Biochemist: The target is a bacterial NADPH-dependent FMN reductase-like domain-containing protein, with this sequence: MTTRILMICGSLRAGSTNEAALRTALEVLPPGAAGELYAGLGDLPHFNPDDDRDPLHPAVAALRAAIGAADALLFCTPEYAGALPGSFKNLLDWTIGGGEMHERPVAWINVASPAAPTGGGDAHASLRKVLGYASAGIVEKACARIPVTRRDVGPDGLVHDPAIRARIADAVTALVASR

The starting binder is: MSEAERIRRKIERLYRKAERGAKRGAKPDKRTGFSPNFLVRRLARILEVIAEDPEKLQSPNTQKFLQWLLQ

Computed backbone of the complex, before any changes:
Amino acid sequence: MTTRILMICGSLRAGSTNEAALRTALEVLPPGAAGELYAGLGDLPHFNPDDDRDPLHPAVAALRAAIGAADALLFCTPEYAGALPGSFKNLLDWTIGGGEMHERPVAWINVASPAAPTGGGDAHASLRKVLGYASAGIVEKACARIPVTRRDVGPDGLVHDPAIRARIADAVTALVASR
Amino acid sequence: MSEAERIRRKIERLYRKAERGAKRGAKPDKRTGFSPNFLVRRLARILEVIAEDPEKLQSPNTQKFLQWLLQ
Repeated sequence: MTTRILMICGSLRAGSTNEAALRTALEVLPPGAAGELYAGLGDLPHFNPDDDRDPLHPAVAALRAAIGAADALLFCTPEYAGALPGSFKNLLDWTIGGGEMHERPVAWINVASPAAPTGGGDAHASLRKVLGYASAGIVEKACARIPVTRRDVGPDGLVHDPAIRARIADAVTALVASR
Repeated sequence: MSEAERIRRKIERLYRKAERGAKRGAKPDKRTGFSPNFLVRRLARILEVIAEDPEKLQSPNTQKFLQWLLQ
């Protein structure tokens, strides 16, 4: 049985350190696990509760299907203006009415640079609250604070620093083990 | 029948009631605000979770939702 991890980057920004961390996470998954980087963040319609009914917008249906097929979710999000990015919060809004998040193992990796004003703390406090409303199964041991700067990202878009890679591997291993 | 089995059967009945309401376009419940579509999806997931691991019926998230729904 292969454990499937859906990885969701909260940034639309090209070359995001958050994306680099998740792409690195895909490479360091333990044996018996496979991952997928969610590609649809920019395709989601603005959340309107009036639209949360059948038939769903195709992008929303695809999001919910991907979550339902995943054994666990791994988030990596920047902090914009002291909060979650608007596009990422919009994705999370669509998960509330779906039910697929209920008791689904979830974790995050906070890669905010050491220079970030709250170290990504405000965004991740908000993420925790939202995941609570979604009734997700937060895997505390898999949640990690792993600073990554743009200098840490190689030309291939991956993090190669062995210490950073080891910490990412520990986080995804803990998430897989929670299954 | 055990208490867990009684609760599971109640969840199943609520699921079927919500499913019928969703098919006929019933409005959200005035007390809870829950729409039939929301209830169908959440209760279906809860049933899936407890079928895989019956101890998850006692999880804080499941119990919190059930207490809210049944008040």

Structural biologist: All structures and binding effects here are computed rather than measured, and may be mistaken.

Biochemist: The binder's Lys64, in helix 4, has no lasting target contact. Does lysine 64 to arginine increase predicted binding, decrease it or leave it unchanged?

Structural biologist: Essentially unchanged, so the parent, our best design so far, stays. The arginine hydrogen-bonds to the backbone of target Gly132, and binder Lys56 gains a salt bridge with target Glu103, without evident benefit.

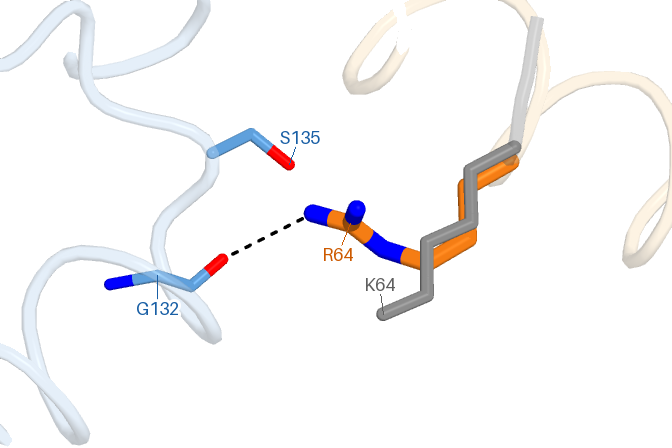
Lysine 64 to arginine near target Gly132 and Ser135, with the old side chain gray, the new one orange and target residues blue. Dashes in these pictures mark polar contacts in a single prediction; a bond that most other predictions lack is treated as absent in the text.

Biochemist: In binder helix 2, Phe38 rests against target Gly97, and Ile46 against target His102. Evaluate phenylalanine 38 to valine with isoleucine 46 to valine.

Structural biologist: Predicted affinity rises greatly, making this the parent. Both valines keep those contacts, and Val38 adds target Asp52. Binder Phe34 now meets target Ile96, and binder Arg42 bonds to the backbone of target Tyr133, though some other contacts go. Smaller side chains may let the helix sit closer, but neither substitution can take sole credit.

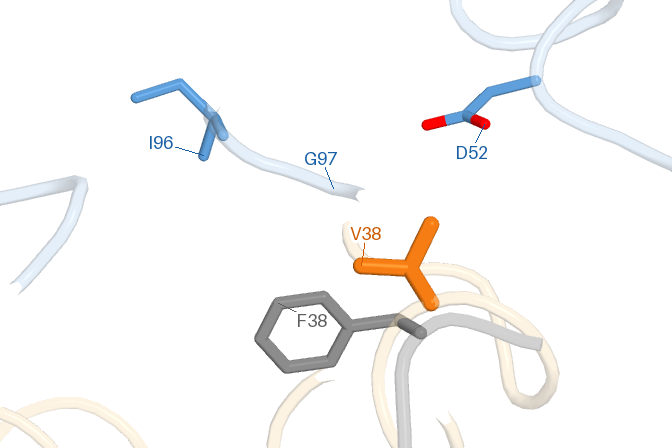
Phenylalanine 38 to valine, with target Asp52, Ile96 and Gly97.

Biochemist: Binder Arg45 lies against target Gly99 and His102 and hydrogen-bonds to the latter's backbone. Is arginine 45 to proline better, worse or the same?

Structural biologist: Far worse in the prediction, with no reliable bound arrangement. Proline cannot make that bond and probably distorts helix 2.

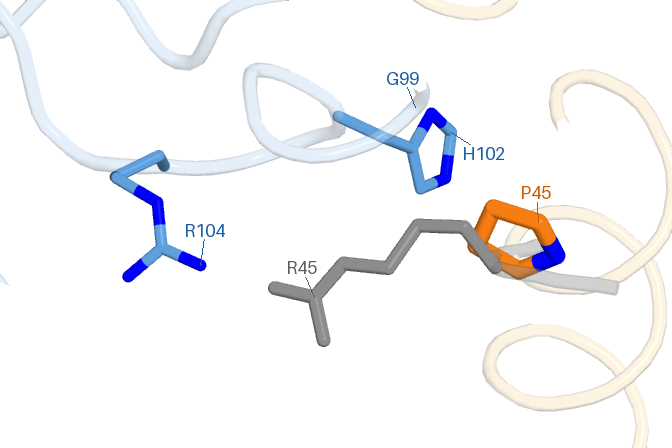
Arginine 45 to proline, with target Gly99, His102 and Arg104.

Biochemist: Neither Ala22 in binder helix 1 nor Asn37 in helix 2 consistently touches the target. Is alanine 22 to valine with asparagine 37 to leucine predicted to bind better?

Structural biologist: Yes, and both carry forward. Leu37 leans on target Arg53, whose hydrocarbon stem can suit a nonpolar partner, while Val22 stays out of contact. Leucine is the more obvious explanation, but it isn't tested alone.

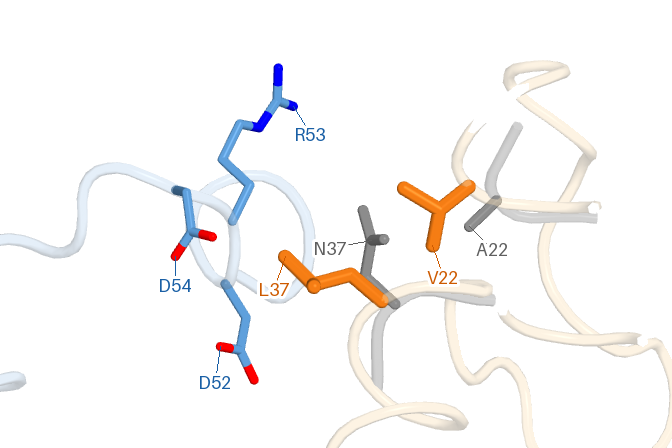
Asparagine 37 to leucine and alanine 22 to valine, with target Asp52, Arg53 and Asp54.

Biochemist: Binder Arg42 hydrogen-bonds to target Ser135 and the backbones of Ile96 and Tyr133. Binder Thr62 grazes target His102 and Glu103. Classify arginine 42 to glutamate with threonine 62 to serine.

Structural biologist: Predicted binding is sharply decreased, and no convincing complex emerges. Glutamate cannot donate hydrogen bonds to backbone carbonyls, a likely cause, though the serine may contribute.

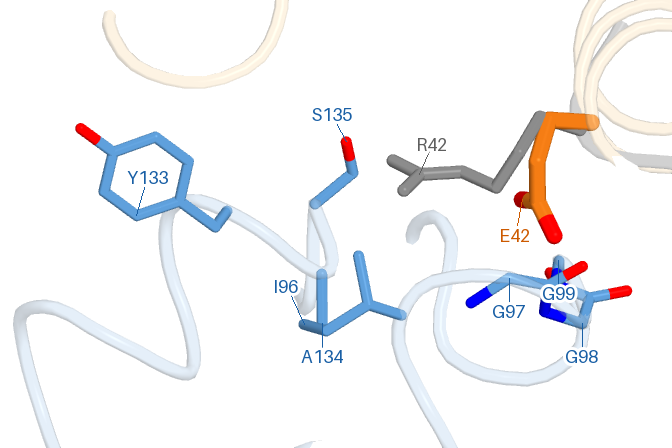
Arginine 42 to glutamate, laid onto the parent's pose, with target Ile96, Tyr133 and Ser135.

Biochemist: Phe34, in a binder loop, touches target Ile96. How does phenylalanine 34 to tyrosine affect affinity?

Structural biologist: Modelled affinity decreases. The ring still meets Ile96, and binder Leu37 gains target Asp54, so contacts don't explain the drop. Perhaps the hydroxyl is unwelcome in a nonpolar spot.

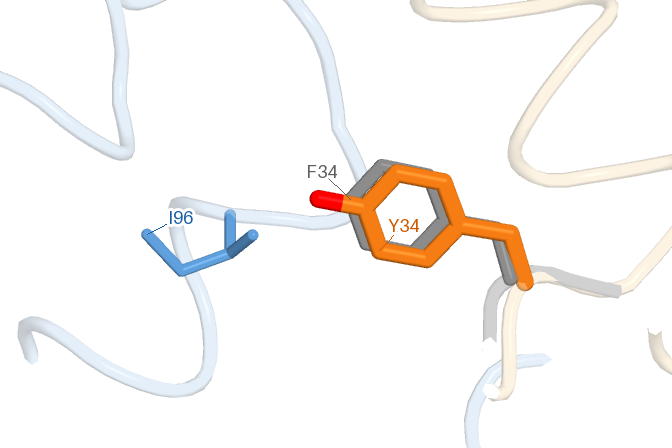
Phenylalanine 34 to tyrosine, with target Ile96.

Biochemist: Binder Leu37 touches target Arg53, and binder Arg42 has its hydrogen bonds. How does leucine 37 to valine with arginine 42 to glutamine compare with the parent?

Structural biologist: Much worse, as predicted by the modelling. Val37 merely brushes target Asp54, Gln42 keeps only the bond to target Ile96, and binder Phe34 loses its contact. Both replacements may be too short.

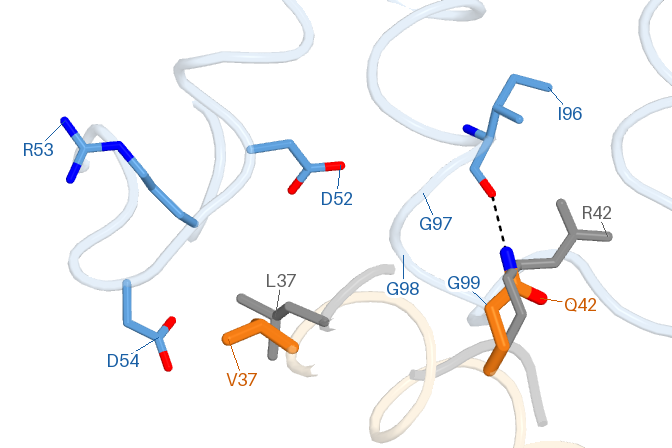
Arginine 42 to glutamine and leucine 37 to valine, with target Arg53, Asp54 and Ile96.

Biochemist: Leu57, in binder helix 3, has no persistent partner on the target. Is leucine 57 to alanine the better binder?

Structural biologist: Yes, predicted better, and it becomes the parent. Alanine has no such partner either, so contacts leave the gain unexplained.

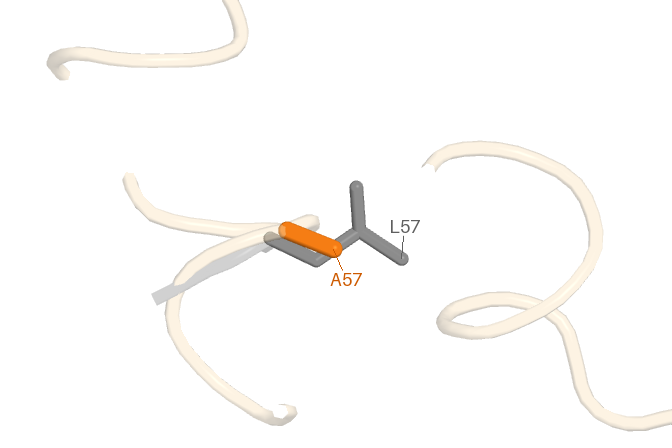
Leucine 57 to alanine, with no target residue close enough to draw.

Biochemist: Binder Arg42 still links target Ile96, Tyr133 and Ser135. Classify the effect of arginine 42 to isoleucine.

Structural biologist: A large predicted decrease. Isoleucine just sits against target Gly97, and binder Trp68 loses target Tyr133. This substitution stands alone, suggesting that nonpolar contact cannot replace arginine's hydrogen bonds.

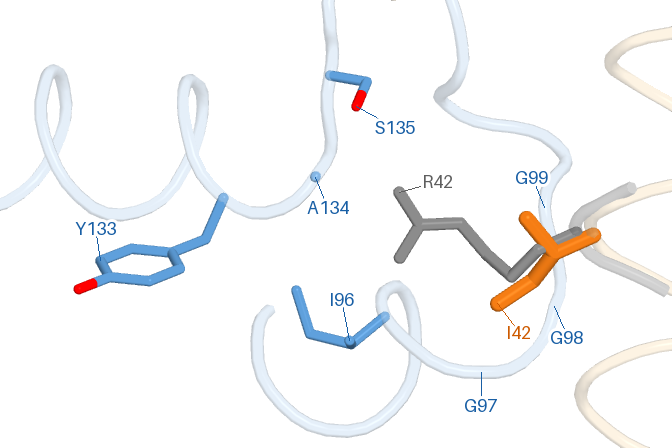
Arginine 42 to isoleucine, with target Ile96, Gly97, Tyr133 and Ser135.

Biochemist: Binder Arg45 contacts target Gly99 and His102, close to the similarly charged Arg104. Evaluate arginine 45 to lysine.

Structural biologist: Computed affinity falls. Lysine keeps Gly99 but loses His102, including the backbone bond. Arginine's broad guanidinium group seems to matter beyond its charge.

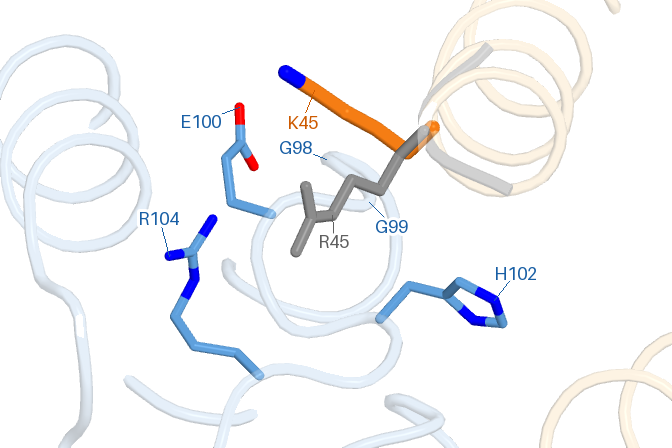
Arginine 45 to lysine, with target Gly99, His102 and Arg104.

Biochemist: Binder Arg41 forms salt bridges with target Asp52 and Asp54, and binder Lys56 skims target Glu103. Is arginine 41 to alanine with lysine 56 to glutamate better, worse or the same?

Structural biologist: Predicted far worse, without a dependable binding position. Alanine cannot form those bridges, and glutamate may repel Glu103. Their effects can't be separated here.

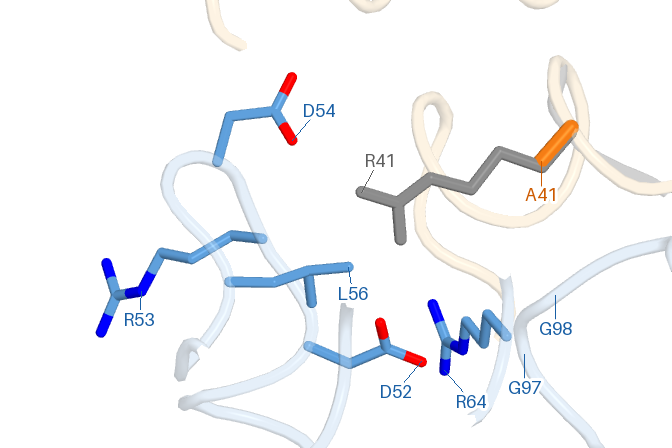
Arginine 41 to alanine, laid onto the parent's pose, with target Asp52, Asp54 and Arg64.

Biochemist: Binder Trp68 lies against target Tyr133, and binder Lys56 is beside target Glu103. Is lysine 56 to glutamate with tryptophan 68 to tyrosine predicted to bind better?

Structural biologist: No, much worse, again with no trustworthy complex. The shared glutamate is suspect, but a smaller ring at 68 could also weaken the packing.

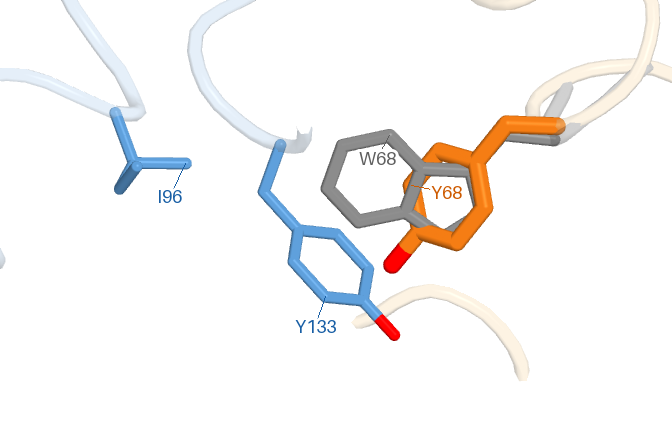
Tryptophan 68 to tyrosine, with target Ile96 and Tyr133.

Biochemist: Binder Val49 nestles against target His102 and Glu103. Classify valine 49 to asparagine.

Structural biologist: Predicted binding is decreased. Asparagine keeps only His102, while binder Arg45 and Asn61 lose backbone bonds to target His102 and Ser135, respectively. A compact nonpolar group probably seats this region better.

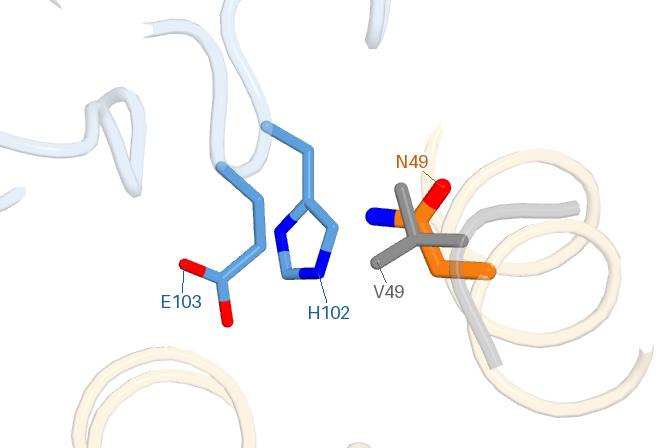
Valine 49 to asparagine, with target His102 and Glu103.

Biochemist: Binder Arg41 pairs with target Asp52 and Asp54, but also lies near target Arg64. What does arginine 41 to glutamine do to affinity?

Structural biologist: It decreases in the prediction. Glutamine trades the salt bridges for a bond to the backbone of target Gly97. Attraction to the aspartates apparently outweighs any repulsion from Arg64.

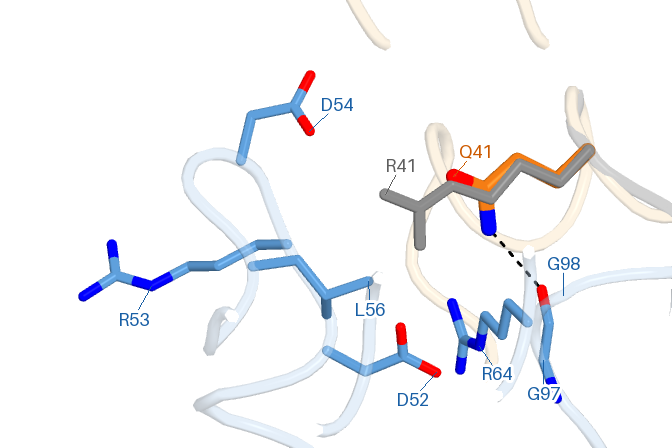
Arginine 41 to glutamine, with target Asp52, Asp54, Arg64 and Gly97.

Biochemist: Binder Arg45 bonds to target His102, while binder Phe65 only brushes target Ser135. How does arginine 45 to lysine with phenylalanine 65 to valine compare?

Structural biologist: Predicted worse than the parent. Val65 lightly touches His102 and Ser135. Lysine now reaches both Gly99 and His102 of the target, yet still lacks the backbone bond. Since lysine alone also fares worse, it may account for this result.

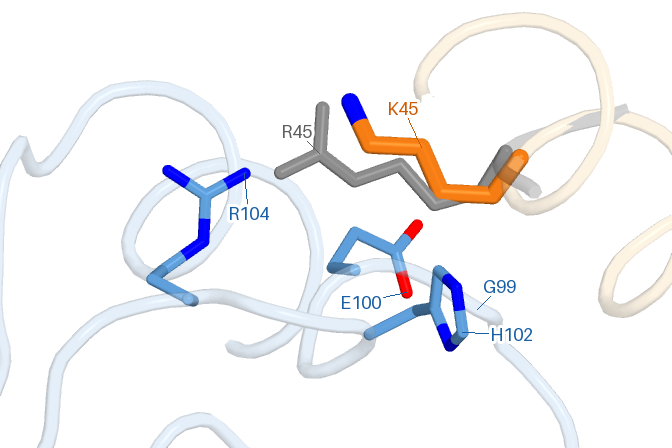
Arginine 45 to lysine, with target Gly99, Glu100, His102 and Arg104.

Biochemist: Binder Asn61 hydrogen-bonds to target Glu103 and the backbones of Ser135 and Ala136, and binder Val49 touches target His102 and Glu103. Is valine 49 to arginine with asparagine 61 to threonine the better binder?

Structural biologist: No, predicted far worse. Arg49 makes only glancing contact, with no salt bridge to Glu103. Thr61 touches Glu103 and Ser135 without hydrogen bonding, and binder Arg45 loses its backbone bond. Either substitution could be responsible.

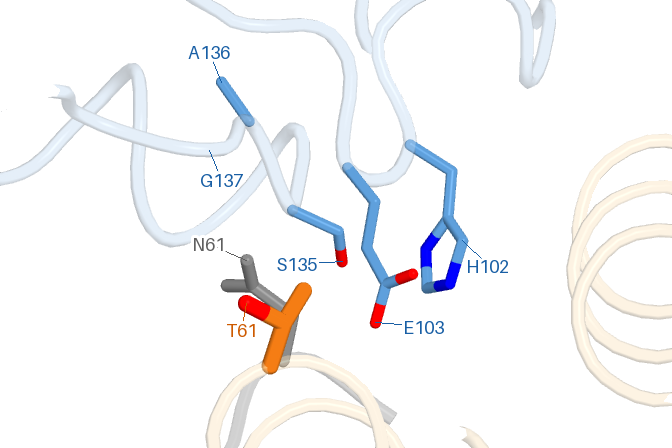
Asparagine 61 to threonine, with target Glu103, Ser135 and Ala136.

Biochemist: Binder Phe34 meets target Ile96, and binder Lys56 grazes target Glu103. Classify phenylalanine 34 to lysine with lysine 56 to tryptophan.

Structural biologist: Predicted binding is greatly decreased, and the binder's placement is uncertain. A charge probably suits Ile96 poorly, and tryptophan may crowd its surroundings.

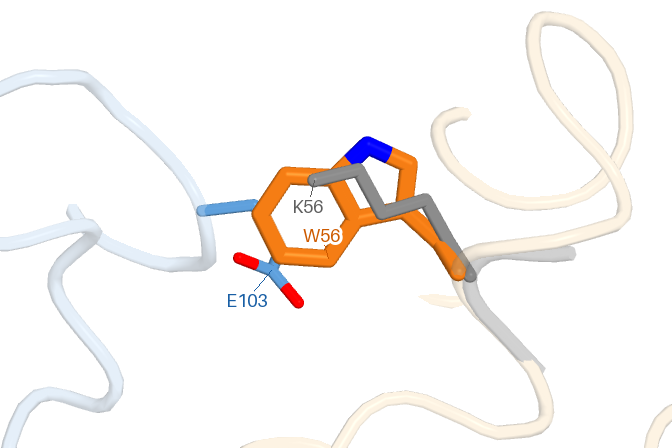
Lysine 56 to tryptophan, laid onto the parent's pose, with target Glu103.

Biochemist: Binder Asn61 bridges target Glu103, Ser135 and Ala136, with binder Phe65 just reaching Ser135. Evaluate asparagine 61 to tyrosine with phenylalanine 65 to histidine.

Structural biologist: Expected affinity drops steeply. Tyr61 contacts target Glu103, Ala136 and Gly137 but makes no hydrogen bonds. His65 bonds to target His102 and Ser135, while binder Arg42 loses Ser135. The new bonds seemingly fail to replace the old network.

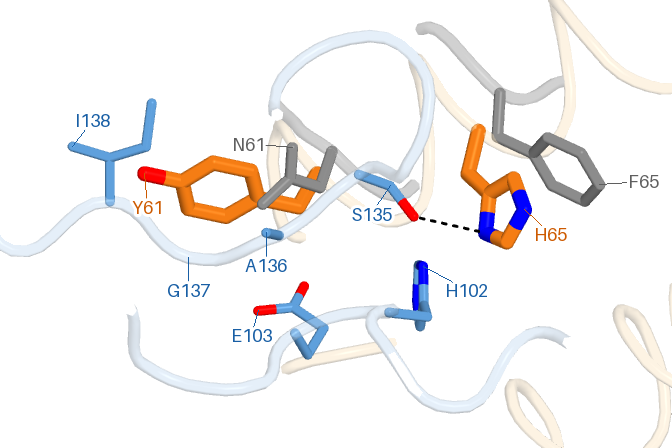
Asparagine 61 to tyrosine and phenylalanine 65 to histidine, with target His102, Glu103, Ser135, Ala136 and Gly137.

Biochemist: Which design is best overall?

Structural biologist: The one carrying Val22, Leu37, Val38, Val46 and Ala57, predicted to bind far better than the start, with a confidently modelled interface: MSEAERIRRKIERLYRKAERGVKRGAKPDKRTGFSPLVLVRRLARVLEVIAEDPEKAQSPNTQKFLQWLLQ

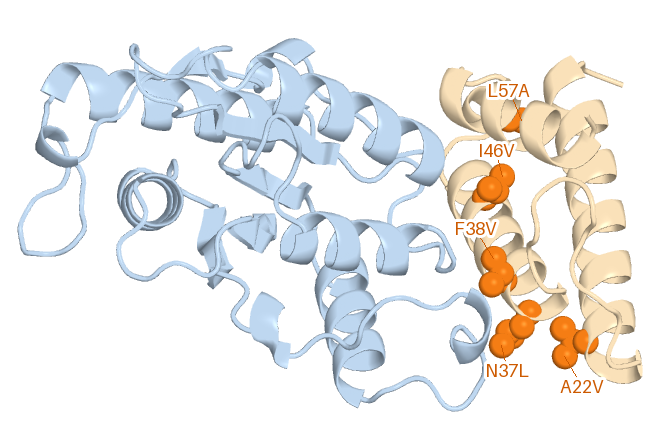
The final complex, with the target pale blue, the binder pale orange and side chains that differ from the start as orange spheres.

Biochemist: What does this target want from a binder?

Structural biologist: The predictions favor arginines along binder helix 2: Arg41 for target Asp52 and Asp54, Arg42 for Ser135 and the Ile96 and Tyr133 backbones, and Arg45 for His102. Around them they favor nonpolar side chains: Phe34 against target Ile96, Leu37 against Arg53, and compact valines at 38, 46 and 49 against Gly97, His102 and Glu103.

Binder Asn61 bonding to target Glu103, Ser135 and Ala136, Trp68 against target Tyr133, and Lys56 look worth keeping, though each is changed only alongside another residue. The predictions disfavor replacing those arginines, even with lysine at 45, putting proline in helix 2, adding polarity at 34 or 49, and trading established hydrogen bonds for mere contact.